Mutating a nanobody against acylphosphatase

Target, acylphosphatase from Bacillaceae: MVKTKLFVHGHVQGVGFRYYAQTKAIHRNIKGFAKNMDNGSVEIVAEGETRQLEAFIDDMKKGSPLAKVKDIEQTECSEEETFSAFDIRY

Starting nanobody, numbered sequentially along the chain: QVQLQESGGGLVQPGGSLRLSCAASGSLSSLLGMGWYRQPPGKQREWVATIYSNGVTEYADSVKGRFAISRDNAKNTVYLQMNDLKPEDTAVYYCNAGEESGISWGQGTQVTVSS

Modelled complex:
């Protein structure tokens, strides 16, 4: 299991992106959360098997039908929380 | 939050068809999409299909060409037309709905494909 943090930049809030992320997370067996940030980006914490996590990140690059993903920043995850599901947070 | 009620499950023979319904009620002003999931016996819940608020649809590879998701905006209802059903389609089928405020799940409806 690998855990990572993403910041998804672009036109990604109010366009179903967090719902899309949860849909793809369930499909890829990814746990974690997606949260809208004040700066307009979406923070994603994702935990899963390496190949599934890579596929999930590719899904995030594509984005939901109404979203326009410009960039994804991937950083070290310092989150100590363990996850049983993929949640939408506020 | 929306409240969701699934219906239309039942017992069907292989090759048969069923149409599931998911009626949405409550606060619908920020609805972003609705989807269908299923949980086969002894397995984890898996994604089946999604319809987004703009009408775009997506399907899991295992159901493409056999299942169709649609929406009736006048009734606030999403349907899953399931054709050419196979024993491996046996599962509890769940509807969900996505909003800015969160995700709502229905209680599920049983679909059994057996001779």
């Amino acid at each position: 299991m690998v855990k990572t943090k993403l910041f998804v930049h672009g036109h990604v809030q109010g366009v179903g992106f967090r719902y899309y992320a949860q849909t793809k997370a369930i499909h890829r067996n990814i746990k974690g959360f997606a949260k809208n940030m004040d700066n307009g980006s979406v923070e994603i914490v994702a935990e899963g098997e390496t190949r599934q996590l890579e596929a999930f990140i590719d899904d995030m690059k594509k984005g939901s039908p109404l979203a326009k993903v410009k960039d994804i920043e991937q950083t070290e995850c310092s989150e100590e929380e363990t996850f049983s599901a993929f949640d939408i947070r506020y | 939050q929306v409240q969701l009620q699934e219906s239309g499950g039942g017992l069907v023979q292989p090759g048969g068809s069923l149409r599931l319904s998911c009626a949405a009620s409550g606060s619908l002003s920020s609805l972003l999409g609705m989807g269908w999931y299923r949980q086969p016996p002894g397995k984890q819940r898996e994604w089946v299909a999604t319809i987004y608020s703009n009408g775009v649809t997506e399907y899991a590879d295992s159901v493409k060409g056999r299942f169709a998701i649609s929406r009736d905006n006048a009734k606030n209802t999403v349907y899953l037309q399931m054709n050419d059903l196979k024993p491996e389609d046996t599962a509890v089928y769940y509807c969900n709905a996505g909003e800015e405020s969160g995700i709502s799940w229905g209680q599920g409806t049983q679909v059994t494909v057996s001779s």

All structures and outcomes here are computed predictions, not measurements.

1. In the nanobody's CDR1, L31 has no stable target contact and L32 rests against target G16. What do L31I and L32F do together? Prediction: Predicted binding is greatly improved, and this variant becomes the current lead. I31 finds no steady partner, while F32 spans target G14, V15 and G16. A flat ring plausibly suits this glycine-rich loop, although the two mutations are not separated.

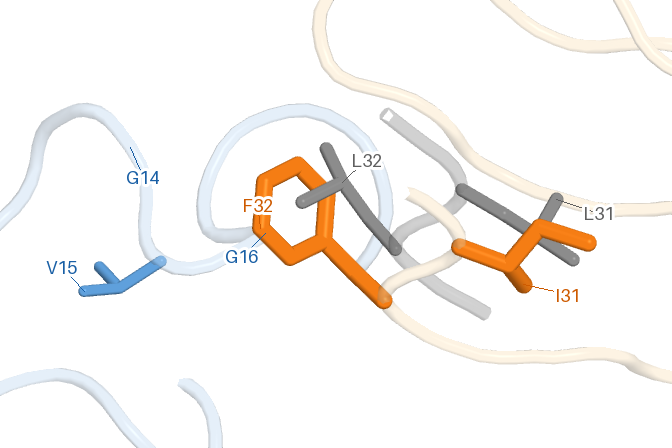
L31I and L32F with target G14, V15 and G16, showing old side chains in gray, new ones in orange and target residues in blue. Only one of the repeated predictions is pictured each time, with dashes for its possible hydrogen bonds; the text follows the consensus of the predictions, so the two can differ.

2. F32 covers target G14, V15 and G16. What follows from F32T? Prediction: Predicted affinity is lower, so the current lead stays. T32 reaches only target G16, suggesting that a small polar side chain covers too little of the loop.

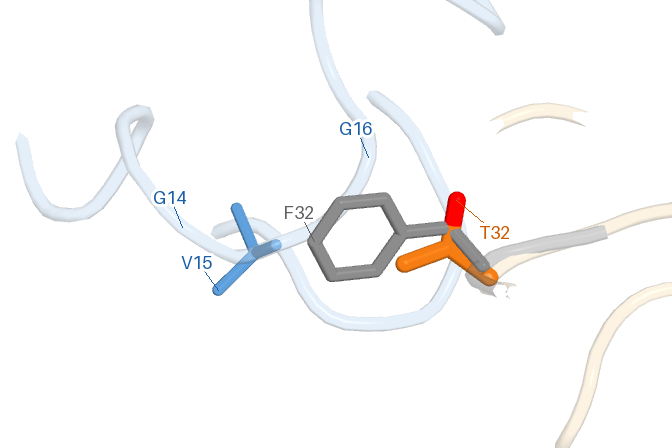
F32T beside target G14, V15 and G16.

3. T50 in CDR2 only grazes target Y19 and T23. How does T50V, exchanging hydroxyl for methyl, fare? Prediction: Predicted binding is reduced, and T50 is kept. V50 packs against both residues, and binder Y52 gains target Y19 and Y20. Binder N54 replaces V56 against target P65, while binder S101 loses its backbone hydrogen bond to target Y90. These mixed changes do not clearly explain the decline.

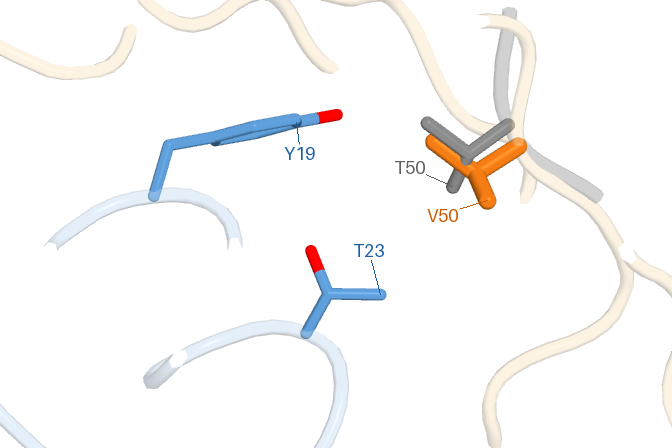
T50V beside target Y19 and T23.

4. F32 lies along target G14 to G16, and G98 in CDR3 brushes target Y19. What happens with F32Y and G98I? Prediction: Predicted affinity is far lower, and neither is kept. No reliable pose emerges, so new contacts cannot be read. Isoleucine may crowd target Y19, but the added hydroxyl at binder position 32 could also contribute.

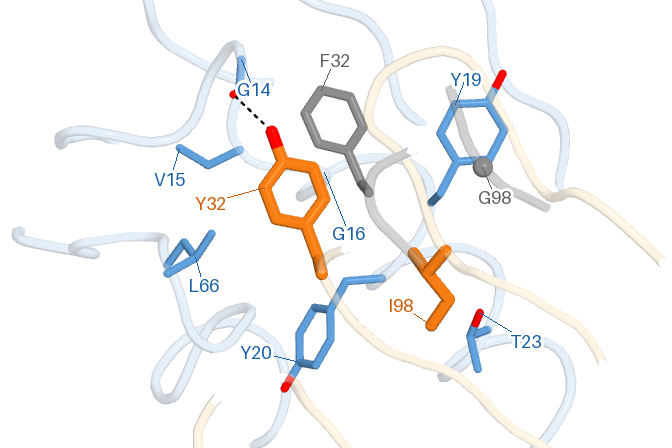
F32Y and G98I with target residues including G14, V15, G16 and Y19.

5. T50 lightly contacts target Y19 and T23, while E100 in CDR3 makes a salt bridge and a backbone hydrogen bond with target R18. What is the effect of T50S with E100R? Prediction: The pair greatly reduces predicted binding and is dropped. S50 just reaches target T23, R100 has no lasting contact, and binder S101 loses its bond to target Y90. Repulsion from target R18 is a likely cause, though not an isolated one.

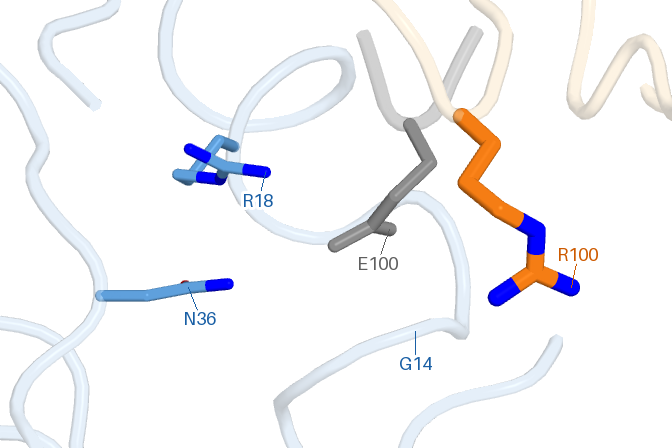
E100R with target G14, R18 and N36.

6. E100 pairs with target R18, and I103 in CDR3 sits against target Y19, Q22 and I88. How do E100Y and I103Q affect the complex? Prediction: Modelled affinity is much lower, leaving the current lead in place. The variant cannot be positioned with confidence. Losing the negative charge, making a hydrophobic contact polar, or both could be responsible.

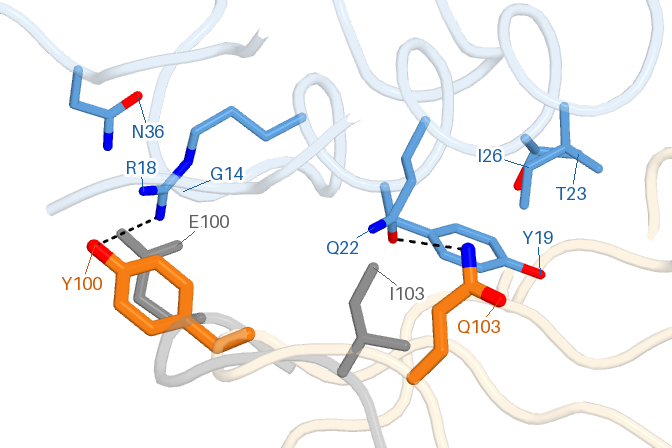
E100Y and I103Q with target residues including R18, Y19 and Q22.

7. I103 touches target Y19, Q22 and I88. What does trimming one carbon with I103V do? Prediction: Predicted binding is improved, making this the current lead. V103 retains packing only with target Y19. The smaller hydrophobic group may fit more easily, but the contacts alone do not explain the gain.

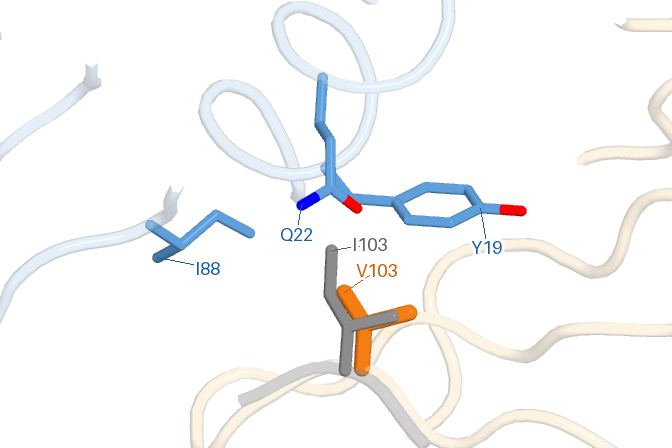
I103V beside target Y19, Q22 and I88.

8. F32 covers target G14 to G16, while N96 in CDR3 both hydrogen-bonds to and leans on target Y19. What comes of F32T with N96Y? Prediction: Expected affinity is far lower, and both are discarded. There is no dependable pose. F32T was already unfavorable alone, and a bulky Y96 may additionally disrupt the fit around target Y19.

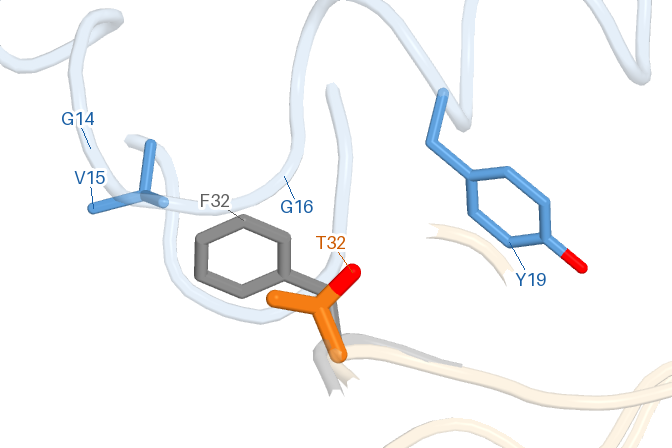
F32T, overlaid on the earlier design's pose, with target G14, V15, G16 and Y19.

9. Y52 in CDR2 rests on target P65, and G98 skims target Y19. What about Y52V with G98Y? Prediction: Computed binding is sharply reduced, so the current lead stands. Its bound arrangement being uncertain, the variant offers no contacts to inspect. Both bulky replacements of G98 fit the idea of limited room, but neither comes alone, and removing the Y52 ring could also matter.

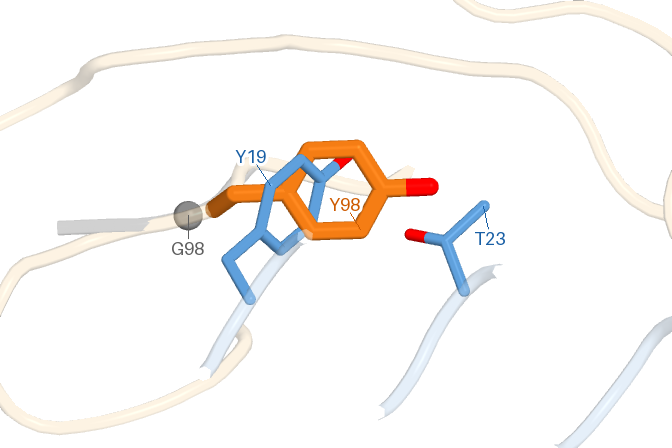
G98Y, overlaid on the earlier design's pose, with target Y19 and T23.

10. E58 in CDR2 forms a salt bridge with target K24, and the backbone of S101 in CDR3 bonds to target Y90. How do E58W and S101T fare? Prediction: Predicted affinity is much lower, and neither carries forward. W58 lies against target Y20, K24 and P65, and T101 keeps the backbone bond. Binder Y52 gains target Y19, and binder E100 hydrogen-bonds to target N36. The added contacts apparently cannot make up for the lost charge pair.

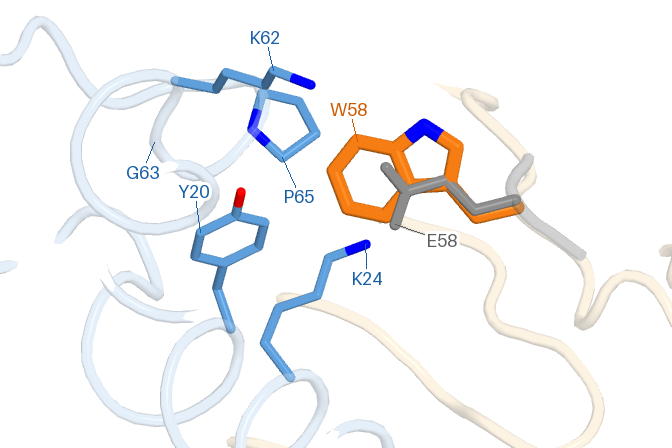
E58W with target residues including Y20, K24 and P65.

11. I31 has no steady partner, while S101 bonds through its backbone to target Y90. What do I31F and S101N do? Prediction: Predicted binding is essentially unchanged, and the current lead is retained. F31 also lacks a stable contact, and N101 only grazes target Y90. This suggests that neither position contributes much.

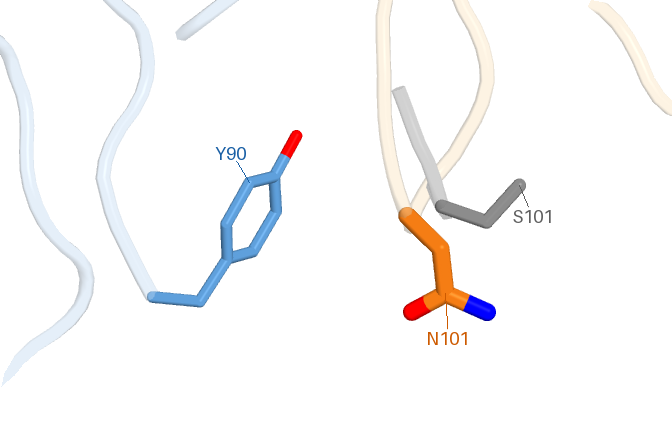
S101N beside target Y90.

12. F32 packs along target G14, V15 and G16. What happens when F32R places a charge there? Prediction: The mutation lowers predicted affinity, so F32 stays. R32 hydrogen-bonds to the backbone of target G14 and contacts target V15 and G16, while binder N54 gains target L66. A flexible, charged chain probably costs more to order and strip of water than a phenyl ring.

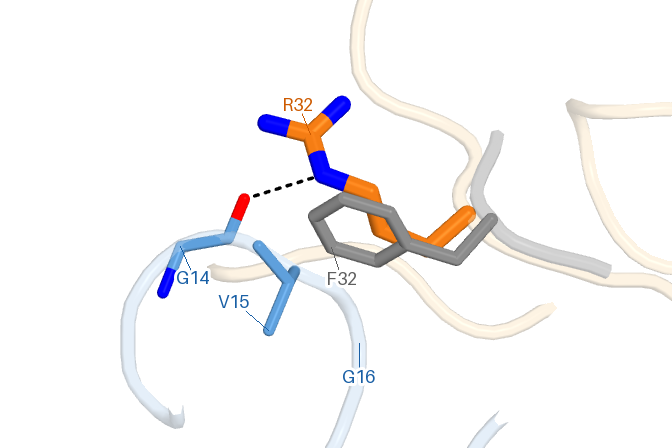
F32R beside target G14, V15 and G16.

13. M34 in CDR1 just reaches target Y19, and E58 pairs with target K24. What results from M34I with E58D? Prediction: Predicted affinity is higher, and this variant becomes the current lead. I34 still only brushes target Y19, and D58 keeps the salt bridge. Less flexible side chains might help, but the similar contacts neither explain the gain nor assign it to one mutation.

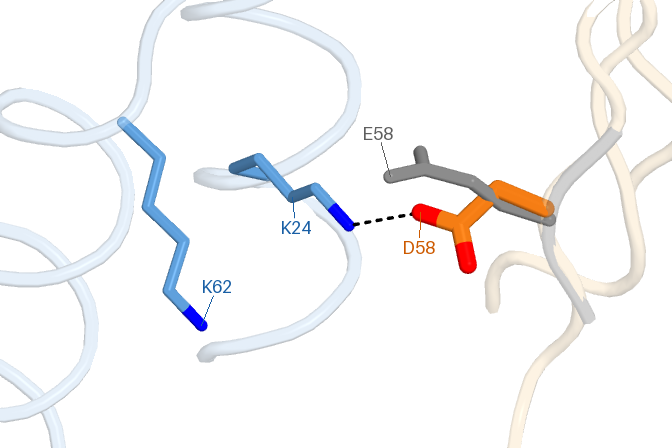
E58D with target K24 and K62.

14. N96 hydrogen-bonds to and packs against target Y19, while S101 now only grazes target Y90. How do N96G and S101F fare? Prediction: Modelled binding is greatly reduced, and both are dropped. G96 hardly reaches target Y19. F101 gains packing and a backbone bond with target Y90, and binder Q44 bonds to target N29. However, the backbone bonds from binder G35 to target Y19 and binder G102 to target Y90 disappear. Weakened anchoring of target Y19 is a plausible cause, though either mutation may contribute.

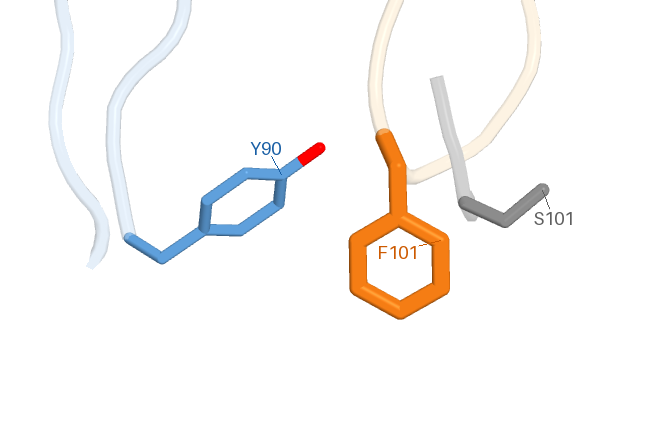
S101F beside target Y90.

15. The backbones of G35 in CDR1 and G102 in CDR3 hydrogen-bond to target Y19 and Y90, respectively. What follows from G35F and G102Y? Prediction: The current lead stays, as the variant's predicted affinity is far lower. The pose shifts, with F35 against target Y19 and T23 and Y102 lacking a steady contact. Framework Y37 trades target T23 and I26 for a hydrogen bond to target Q22, and binder N96 stops packing against target Y19. One or both glycine sites probably lack room for a ring.

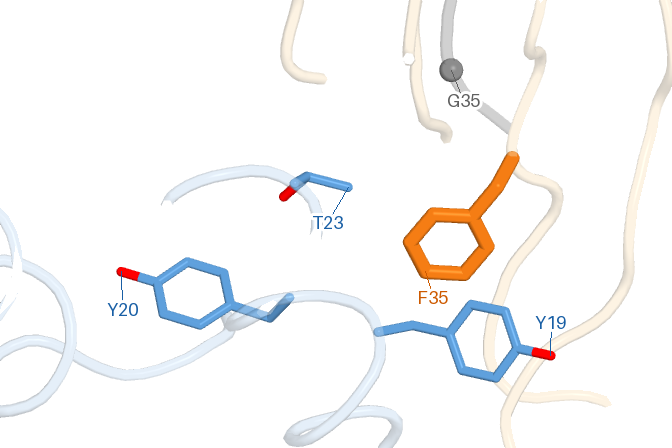
G35F with target Y19, Y20 and T23.

16. S101 makes only a glancing contact with target Y90. What does S101Y do alone? Prediction: Predicted binding is about the same, and S101 is kept. Y101 likewise skims target Y90. Tolerance of this ring points toward N96G as the likelier problem in variant 14.

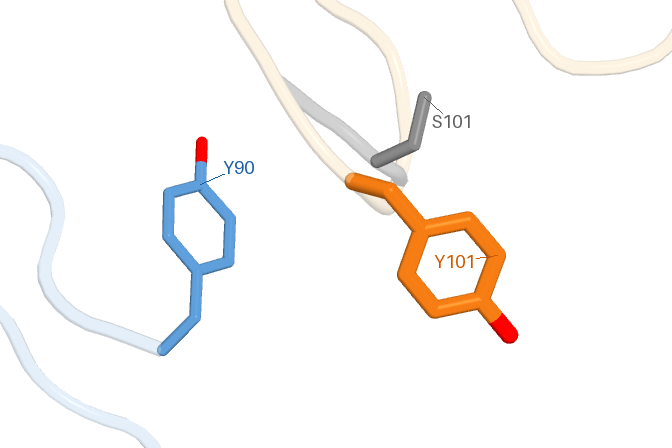
S101Y beside target Y90.

17. Given the same light contact between S101 and target Y90, how does S101T fare? Prediction: Expected binding is effectively unchanged, so the current lead stands. T101 also just brushes target Y90. This implicates E58W in variant 10, although that variant came from an earlier lead.

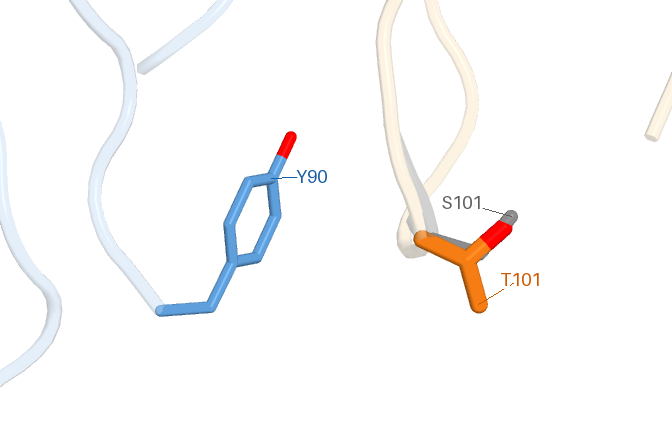
S101T beside target Y90.

The best design is variant 13, which carries L31I, L32F, M34I, E58D and I103V and has far higher predicted affinity than the start.

Final nanobody: QVQLQESGGGLVQPGGSLRLSCAASGSLSSIFGIGWYRQPPGKQREWVATIYSNGVTDYADSVKGRFAISRDNAKNTVYLQMNDLKPEDTAVYYCNAGEESGVSWGQGTQVTVSS

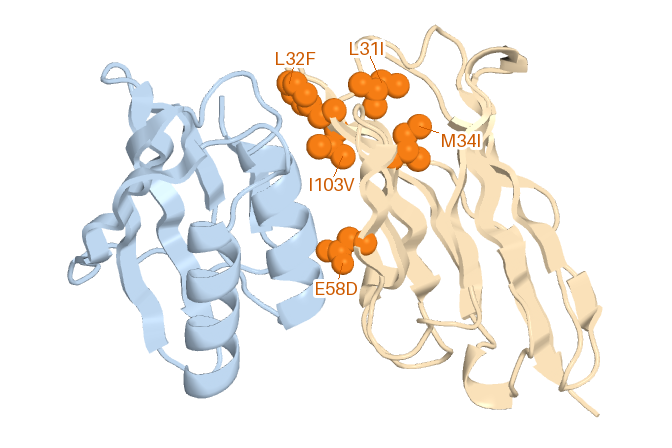
The final complex, with the target pale blue, the binder pale orange and side chains that differ from the start as orange spheres.

The predictions favor a binder that surrounds target Y19 with compact residues: G35 for a backbone hydrogen bond, N96 for hydrogen bonding and packing, and a small hydrophobic V103. They also favor phenylalanine at binder position 32 over the target's glycine-rich loop, and acidic side chains at binder positions 58 and 100 facing target K24 and R18. In the final model, framework Y37, W47 and W105 cover the target's helical T23, I26 and H27, though these contacts go untested. Binder Y52 and V56 meet target P65, and binder G102 bonds to target Y90.

Binder positions 31 and 101 appear tolerant. The predictions disfavor threonine or arginine at 32 and valine at 50. Paired mutations also argue, less directly, against removing either acid, replacing N96, or adding bulk at G35, G98 or G102. Extra contacts alone do not assure higher predicted affinity.